The difficulty with this site is that two unlike surfaces sit side by side. One is a tight, polar loop, rich in glycine and hydroxyl side chains, with backbone groups open to hydrogen bonding. The other is a greasy, largely aromatic patch with acidic residues at its edge. A binder has to satisfy the first without giving up the second.

The target is a flavodoxin from Erysipelotrichaceae, a member of a family of small electron carriers that hold a flavin cofactor. The binder is a nanobody. Every structure and every outcome described here is computed; nothing has been measured in the laboratory.

Target sequence: MSILVSYFSTGGVTANAAKKIAAVTGGRIFEIEPEIPYSFKDLDWMDSHSRSTLESKDPNAKVALKKLPNLIGVKTLFVGFPVWWYTCPKIIDTFLASLNLKGIQVIPFCTSGGTPLQTCEKKMKASNPGLDWKPGLRLTASTTLEQIRAWIDSLNLA

Starting nanobody: QVQLQESGGGLVQAGGSLRLSCTTSGLTVERYAVSWFRQAPGEEREFVGAISPIGGSTDYADSVKGRFTISRDNAKNTFYLQMNSLKTEDTAVYYCAAADFESLGMRDSYDYWGQGTQVTVSS

A model of the two together, with the target as the first chain:
């Protein structure tokens, strides 16, 4: 089985979550990178004019991507992100829309201080209909490889 | 290991002022959002306000806007809550909390919490 573990991360928290999933699954890692990186000022969510705030309020926001992954042989795509405004960052929507995911299972994972992934899953599925979504997981710094294994096993992936 | 400790609570008369401190350790202050919460007896914990890790932008609950001010001193790893024009309904245990800056735009998603400091406003 060919597994791609993709993620967007600005500070390494989500990147570490992706590495744990890759360690459990043996999957390849792909970092989802914007063409123009987010600066610290861009990430100031309390500033109504920051790049991240403006993107969150624009339902049509697209974030130009530095590159796209090669999907040859991929059957399962993990997509990881930090929670922004109770959903995925718009770069995730752009990333998914830029790929041909026919025949590929899509599994979300997120990092957050407490927001459950289920809130994000509802909005992601609405913004990205027609994908073969599987149940995701919220990961924290304390999430063990054993917990990740149990989650992956519960999905009955081919 | 991230740790937070609140101080500066106490008894104050209505109309008075009080400044709370949140001293942090084990975090890089430019990478963590810090927020203040409060909890009155028998009530749910309530967001008070937050300060961004960079730029000093602030966000406040409507109930305290204009009366409370959050600031920080990065050299001392300390965050402040200046409370002015205090009312008896401001009586609560006040908590500081910190979250990694990767998660954005949320008032309830915090990884680390202090032990709390009591503020009592008498009439």
């Amino acid at each position: 089985m060919s597994i791609l573990v993709s993620y967007f991360s600005t500070g390494g928290v989500t990147a570490n979550a992706a590495k744990k999933i890759a360690a459990v699954t043996g999957g390849r890692i792909f970092e989802i990178e914007p063409e123009i990186p987010y600066s610290f000022k861009d990430l100031d969510w309390m500033d109504s004019h920051s790049r991240s705030t403006l993107e969150s309020k624009d339902p049509n926001a697209k974030v130009a991507l530095k590159k796209l992954p090669n999907l040859i042989g991929v059957k399962t795509l993990f997509v990881g992100f930090p929670v922004w405004w109770y959903t995925c960052p718009k770069i995730i929507d752009t990333f998914l829309a830029s790929l041909n995911l026919k025949g590929i299972q899509v599994i979300p994972f997120c990092t957050s201080g407490g927001t459950p992934l289920q809130t994000c899953e509802k909005k992601m599925k609405a913004s990205n209909p027609g994908l073969d979504w599987k149940p995701g997981l919220r990961l924290t710094a304390s999430t063990t490889l054993e917990q990740i294994r149990a989650w992956i096993d519960s999905l009955n992936l081919a | 290991q991230v740790q937070l400790q609140e101080s500066g609570g106490g008894l104050v008369q209505a109309g008075g002022s009080l400044r709370l401190s949140c001293t942090t350790s084990g975090l890089t202050v430019e990478r963590y959002a810090v927020s203040w919460f409060r909890q009155a007896p028998g009530e749910e914990r309530e967001f008070v306000g937050a300060i961004s890790p960079i730029g000093g932008s602030t966000d406040y609950a409507d109930s305290v806007k204009g009366r409370f001010t959050i600031s920080r001193d990065n050299a001392k790893n300390t965050f402040y809550l200046q409370m002015n024009s205090l009312k008896t309904e401001d009586t609560a245990v006040y908590y500081c909390a910190a979250a990694d800056f990767e998660s954005l735009g949320m008032r309830d998603s915090y990884d680390y919490w202090g032990q709390g400091t009591q503020v009592t406003v008498s009439s």

Numbering is sequential along each chain. On the target, the polar loop runs from S9 to T14, and a second small-residue strip runs from T111 to T115. The nonpolar patch includes F40, L43, W45, M46, W84, W85 and Y86, with D44 and D47 close by. In the starting model, the binder's CDR3 puts E102 into the polar loop and L104 among L43, W45, W84 and W85, while CDR2 covers F40 and M46. Each mutant below is compared with the current lead, and replaces it only if predicted to be better.

### Trial 1: V29L + S109E

This double mutant is predicted to be tolerated, about level with the starting design, which stays the lead. V29, in CDR1, has no steady target contact, and neither does L29. In CDR3, S109 hydrogen-bonds to the backbone of G113 and G114; E109 keeps those bonds and adds T115. The longer side chain reaches further, yet the added contacts bring no predicted gain.

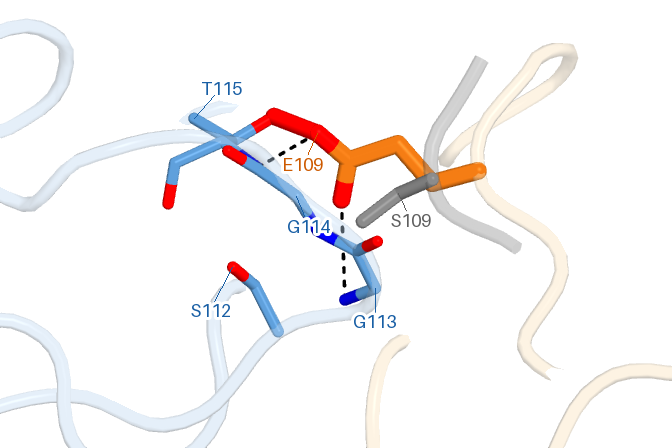
Close-up of S109E, with the old side chain in gray, the new one in orange and target residues S112, G113, G114 and T115 in blue. Throughout, dashed lines are the polar contacts of just the one model drawn; only those that persist from model to model count as bonds in the text.

### Trial 2: S109E

Alone, S109E is expected to be a weaker binder than the current lead, and it is not kept. The contacts at E109 match those of the previous mutant: more hydrogen bonds along G113 to T115, with E102 losing its touch on T10. Why the result slips without L29 is not visible in the contacts. Perhaps placing a charge here costs about as much as the new bonds return.

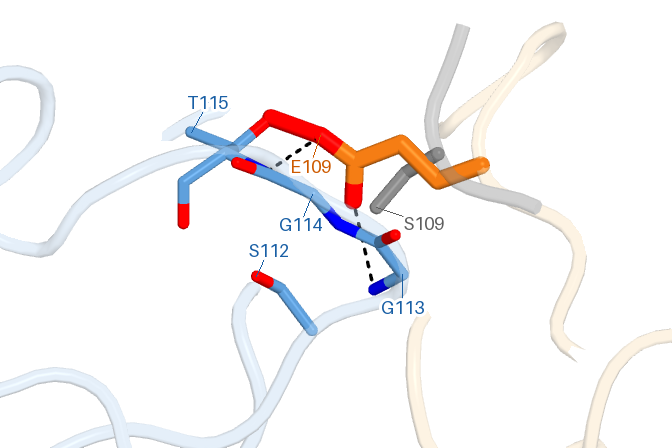
Close-up of S109E with target residues S112, G113, G114 and T115.

### Trial 3: S109A

S109A is predicted to be tolerated, with no clear change from the lead, which remains the starting design. A109 still rests against G113 but cannot make the side-chain hydrogen bonds that S109 makes to the backbone of G113 and G114. Those bonds therefore seem to add little to predicted binding.

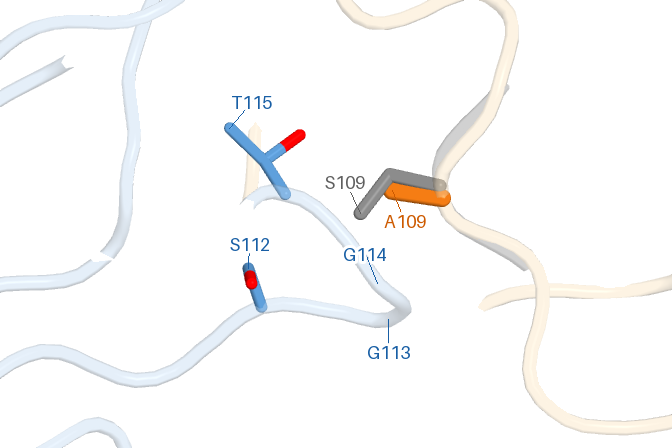
Close-up of S109A with target residues S112, G113, G114 and T115.

### Trial 4: S103Y + S109E

This pair is predicted to be advantageous and becomes the current lead. S103, in CDR3, makes one hydrogen bond to the backbone of T111; Y103 gives that up and spreads over V13, T111, S112 and G113. E109 again reaches G114 and T115. Since S109E alone looks weaker, the gain probably depends on Y103, whose broad aromatic ring can cover a strip of small residues.

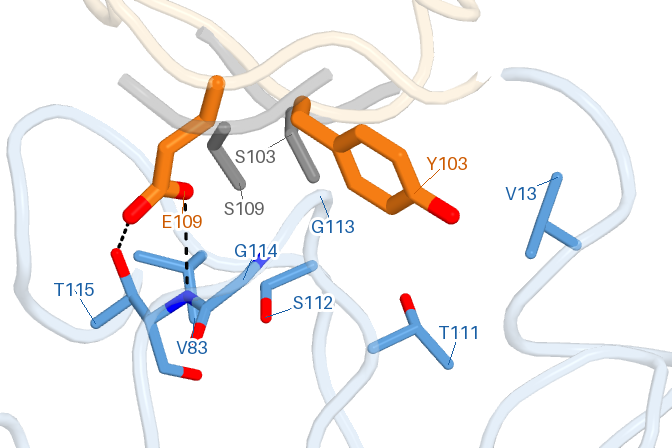
Close-up of S103Y and S109E with target residues V13, V83, T111, S112, G113, G114 and T115.

### Trial 5: I54L + M106S

The double mutant is predicted to be tolerated, neither better nor worse than the lead, so neither edit is carried forward. L54, in CDR2, sits against F40 just as I54 does. In CDR3, M106 touches V83 and Y86; S106 loses V83 but hydrogen-bonds to Y86. That polar contact may offset the smaller nonpolar surface.

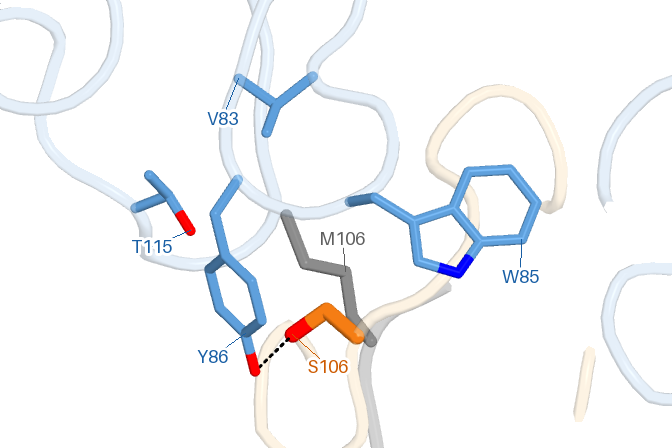
Close-up of M106S with target residues V83, W85, Y86 and T115.

### Trial 6: D100R + L104I

This mutant is expected to be a weaker binder, and the lead stands. Both edits are in CDR3. R100 touches V13, as D100 does, and I104 keeps all of L104's contacts with L43, W45, W84 and W85, including the backbone pairing with V83 and W85. Elsewhere, R31 loses its hydrogen bond to the backbone of G11. The listed contacts hardly explain the drop; isoleucine's different shape may fill the aromatic pocket less well, but R100 could equally be at fault.

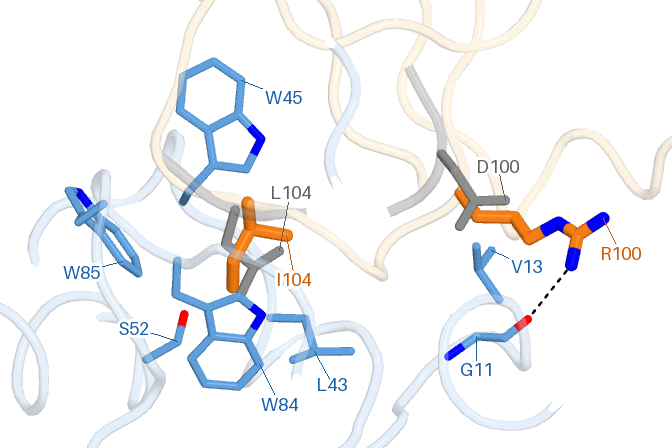
Close-up of L104I and D100R with target residues G11, V13, L43, W45, S52, W84 and W85.

### Trial 7: D100I + M106D

Here the prediction is strongly damaging, and the lead is unchanged. I100 holds V13 and adds G11, so that side of the interface looks intact. D106, by contrast, gives up M106's contacts with V83 and Y86 for a hydrogen bond to T115, and the nearby bond from D108 to Y86 disappears. A likely reason is that a charged group suits this nonpolar spot poorly, though the two edits are not separated.

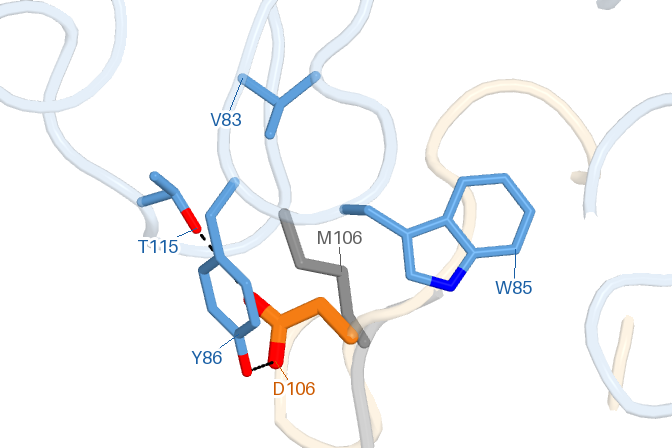
Close-up of M106D with target residues V83, W85, Y86 and T115.

### Trial 8: R31N + D100H

This pair is predicted to be tolerated, leaving the lead as it was. R31, in CDR1, hydrogen-bonds to the backbone of G11, whereas N31 has no steady contact. H100 keeps D100's contact with V13 and adds G11. The larger ring at position 100 may make up for the lost bond, or neither residue may matter much.

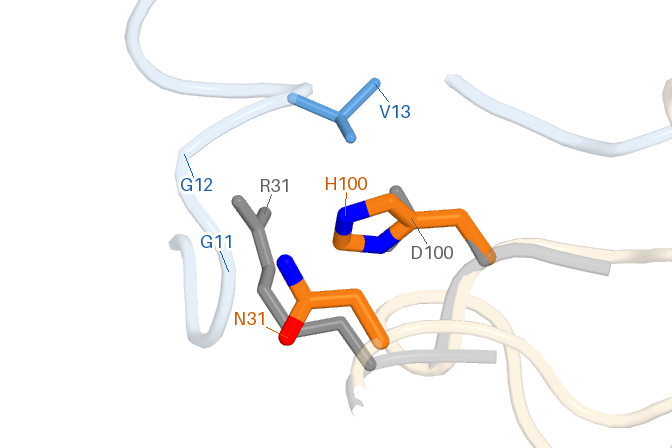
Close-up of D100H and R31N with target residues G11, G12 and V13.

### Trial 9: E102D

E102D, a single edit, is predicted to be severely damaging, and E102 is retained. E102 sits in the polar loop, bonding to S9 and T14 and to the backbone of G11, G12 and T14. D102 still forms many hydrogen bonds, now including T10, but loses S9 and G12. The charge is the same and only the length differs, so the shorter side chain probably cannot settle as deeply into the loop.

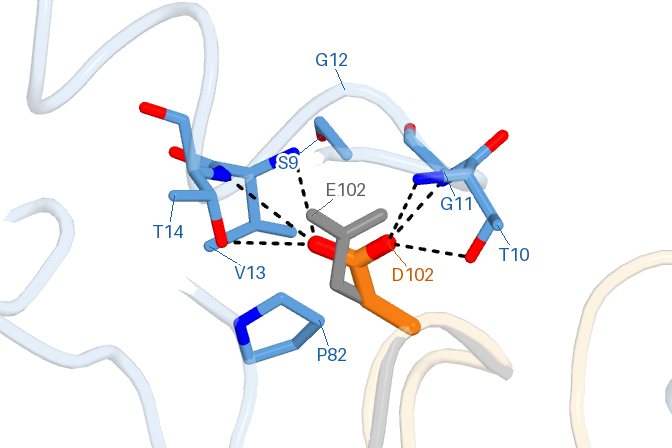
Close-up of E102D with target residues S9, T10, G11, G12, V13, T14 and P82.

### Trial 10: R31T + Y103W

This double mutant is expected to be a weaker binder, so the lead keeps R31 and Y103. T31 loses the hydrogen bond to the backbone of G11. W103 covers the same four residues as Y103: V13, T111, S112 and G113. D100 also loses V13. The bulkier tryptophan may fit this strip less comfortably, but the contacts do not settle which edit is responsible.

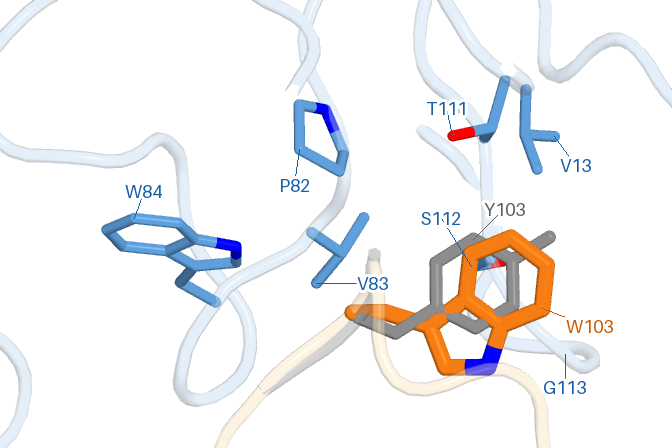
Close-up of Y103W with target residues V13, P82, V83, W84, T111, S112 and G113.

### Trial 11: I51V + S57D

The prediction for this CDR2 pair is heavily damaging, and neither edit is kept. I51 and V51 both only graze M46. S57 hydrogen-bonds to D44 and touches M46; D57 loses both contacts and puts a negative charge near the target's D44 and D47. Repulsion between like charges is the probable cause.

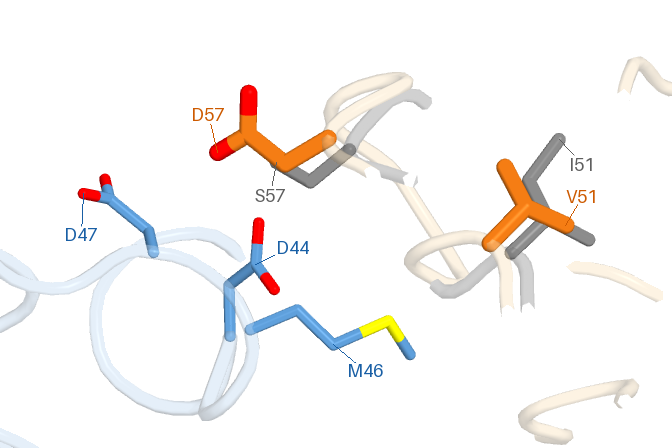
Close-up of S57D and I51V with target residues D44, M46 and D47.

### Trial 12: E102S + L104F

This mutant is expected to be a weaker binder than the lead, which does not change. S102 loses the whole hydrogen-bond network in the polar loop and only brushes W84. F104 keeps L104's contacts and also meets the target's S52. The extra aromatic surface evidently does not make up for what is lost, most plausibly because the loop's polar groups go unanswered.

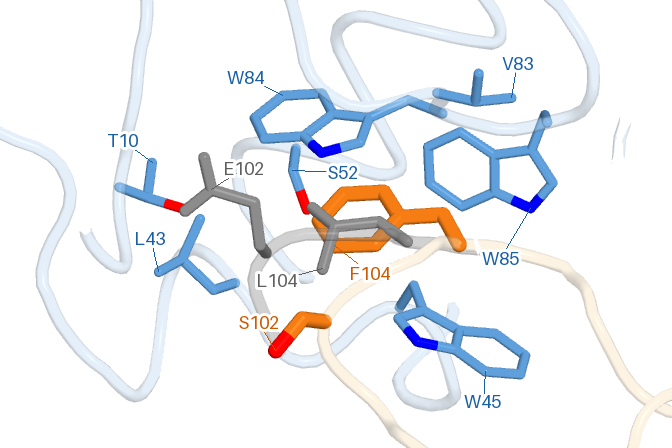
Close-up of L104F and E102S with target residues T10, L43, W45, S52, V83, W84 and W85.

### Trial 13: A99I

A99I is predicted to be advantageous and becomes the current lead. A99, at the start of CDR3, has no steady target contact, while I99 reaches G113. Around it, A50 gains W45, Y103 trades V13 for P82, and R107 forms a backbone hydrogen bond with Y86; D100 loses V13. The larger nonpolar side chain probably helps by adding buried surface.

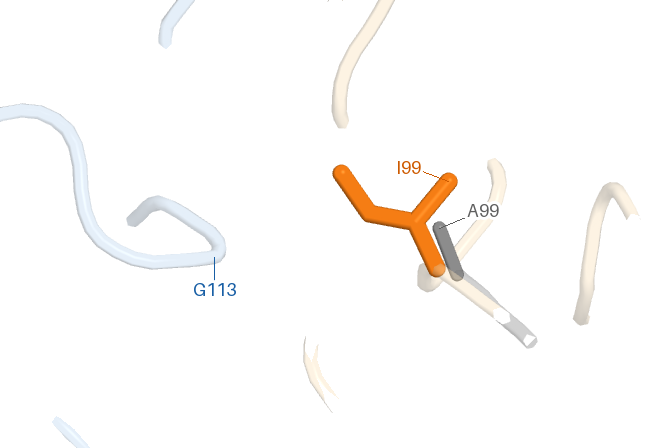
Close-up of A99I with target residue G113.

### Trial 14: I54L + D108G

Together these edits are predicted to be advantageous, and both enter the current lead. L54 keeps I54's contact with F40, which P53 and F101 now touch too. In CDR3, D108 contacts Y86 and hydrogen-bonds to it; G108 does so through its backbone instead. Removing a charge beside the aromatic patch may help, though the pair leaves each edit's share unknown.

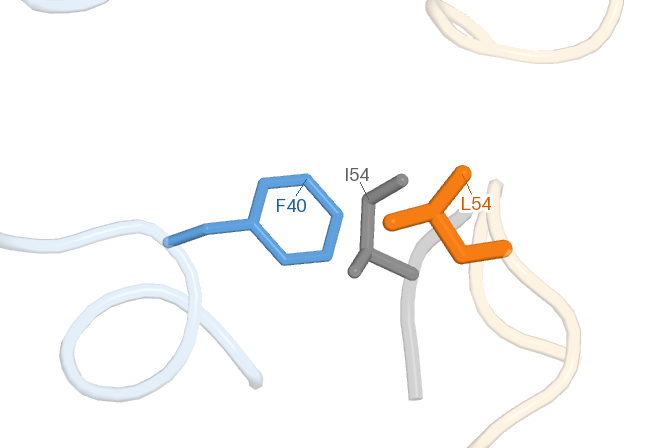
Close-up of I54L with target residue F40.

### Trial 15: M106T + Y110R

This CDR3 pair is predicted to be strongly damaging, so the lead holds. M106 spans V83, Y86 and T115, but T106 keeps only Y86. Y110 grazes W45 and G113; R110 grazes G113 alone. The backbone bond from G108 to Y86 is also lost. The smaller side chain at 106 probably leaves nonpolar surface uncovered, with R110 a possible contributor.

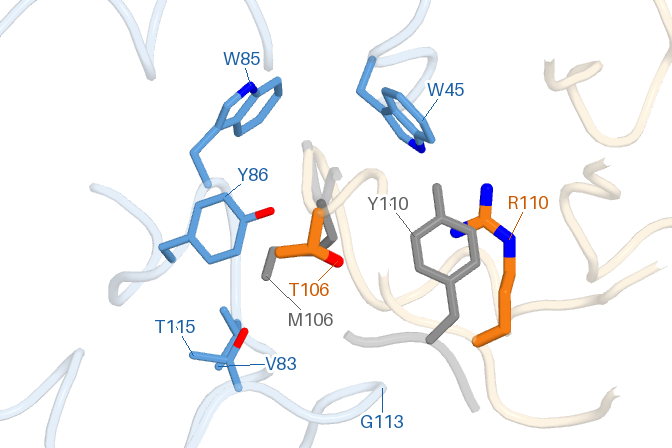
Close-up of M106T and Y110R with target residues W45, V83, W85, Y86, G113 and T115.

The best design overall is therefore the lead from trial 14, carrying I54L, A99I, S103Y, D108G and S109E. It is predicted to be a far stronger binder than the starting nanobody.

Final nanobody: QVQLQESGGGLVQAGGSLRLSCTTSGLTVERYAVSWFRQAPGEEREFVGAISPLGGSTDYADSVKGRFTISRDNAKNTFYLQMNSLKTEDTAVYYCAAIDFEYLGMRGEYDYWGQGTQVTVSS

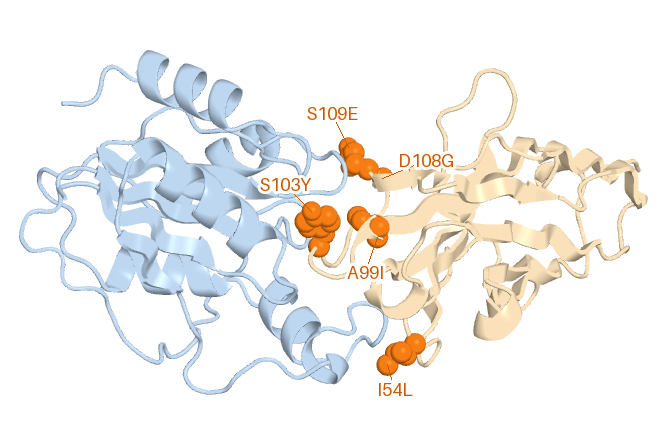
The whole final complex, with the target in pale blue, the binder in pale orange and the side chains that differ from the start as orange spheres.

### What this target wants from a binder

The predictions favor a long acid in the polar loop: E102 is the clearest requirement, since shortening it by itself is heavily damaging. Next to it, they favor leucine at 104, among L43, W45, W84 and W85; isoleucine and phenylalanine both appear only in weaker pairs. At 103, a tyrosine over the T111 to G113 strip looks better than serine, and tryptophan shows no advantage.

Position 99 rewards a larger nonpolar side chain. Position 54 accepts isoleucine or leucine against F40, and glycine at 108 works alongside L54. Methionine is the safest choice at 106: serine is tolerated in one pair, while aspartate and threonine each occur in badly damaged ones. Position 109 is context-dependent, with alanine matching serine and glutamate finding its place beside Y103. Positions 31 and 100 seem more forgiving, at least as N31 with H100.

The main thing to avoid is negative charge at 57, near D44 and D47, and probably at 106 as well. More broadly, extra contacts do not guarantee a better prediction: what counts is a side chain whose length, size and charge suit its place.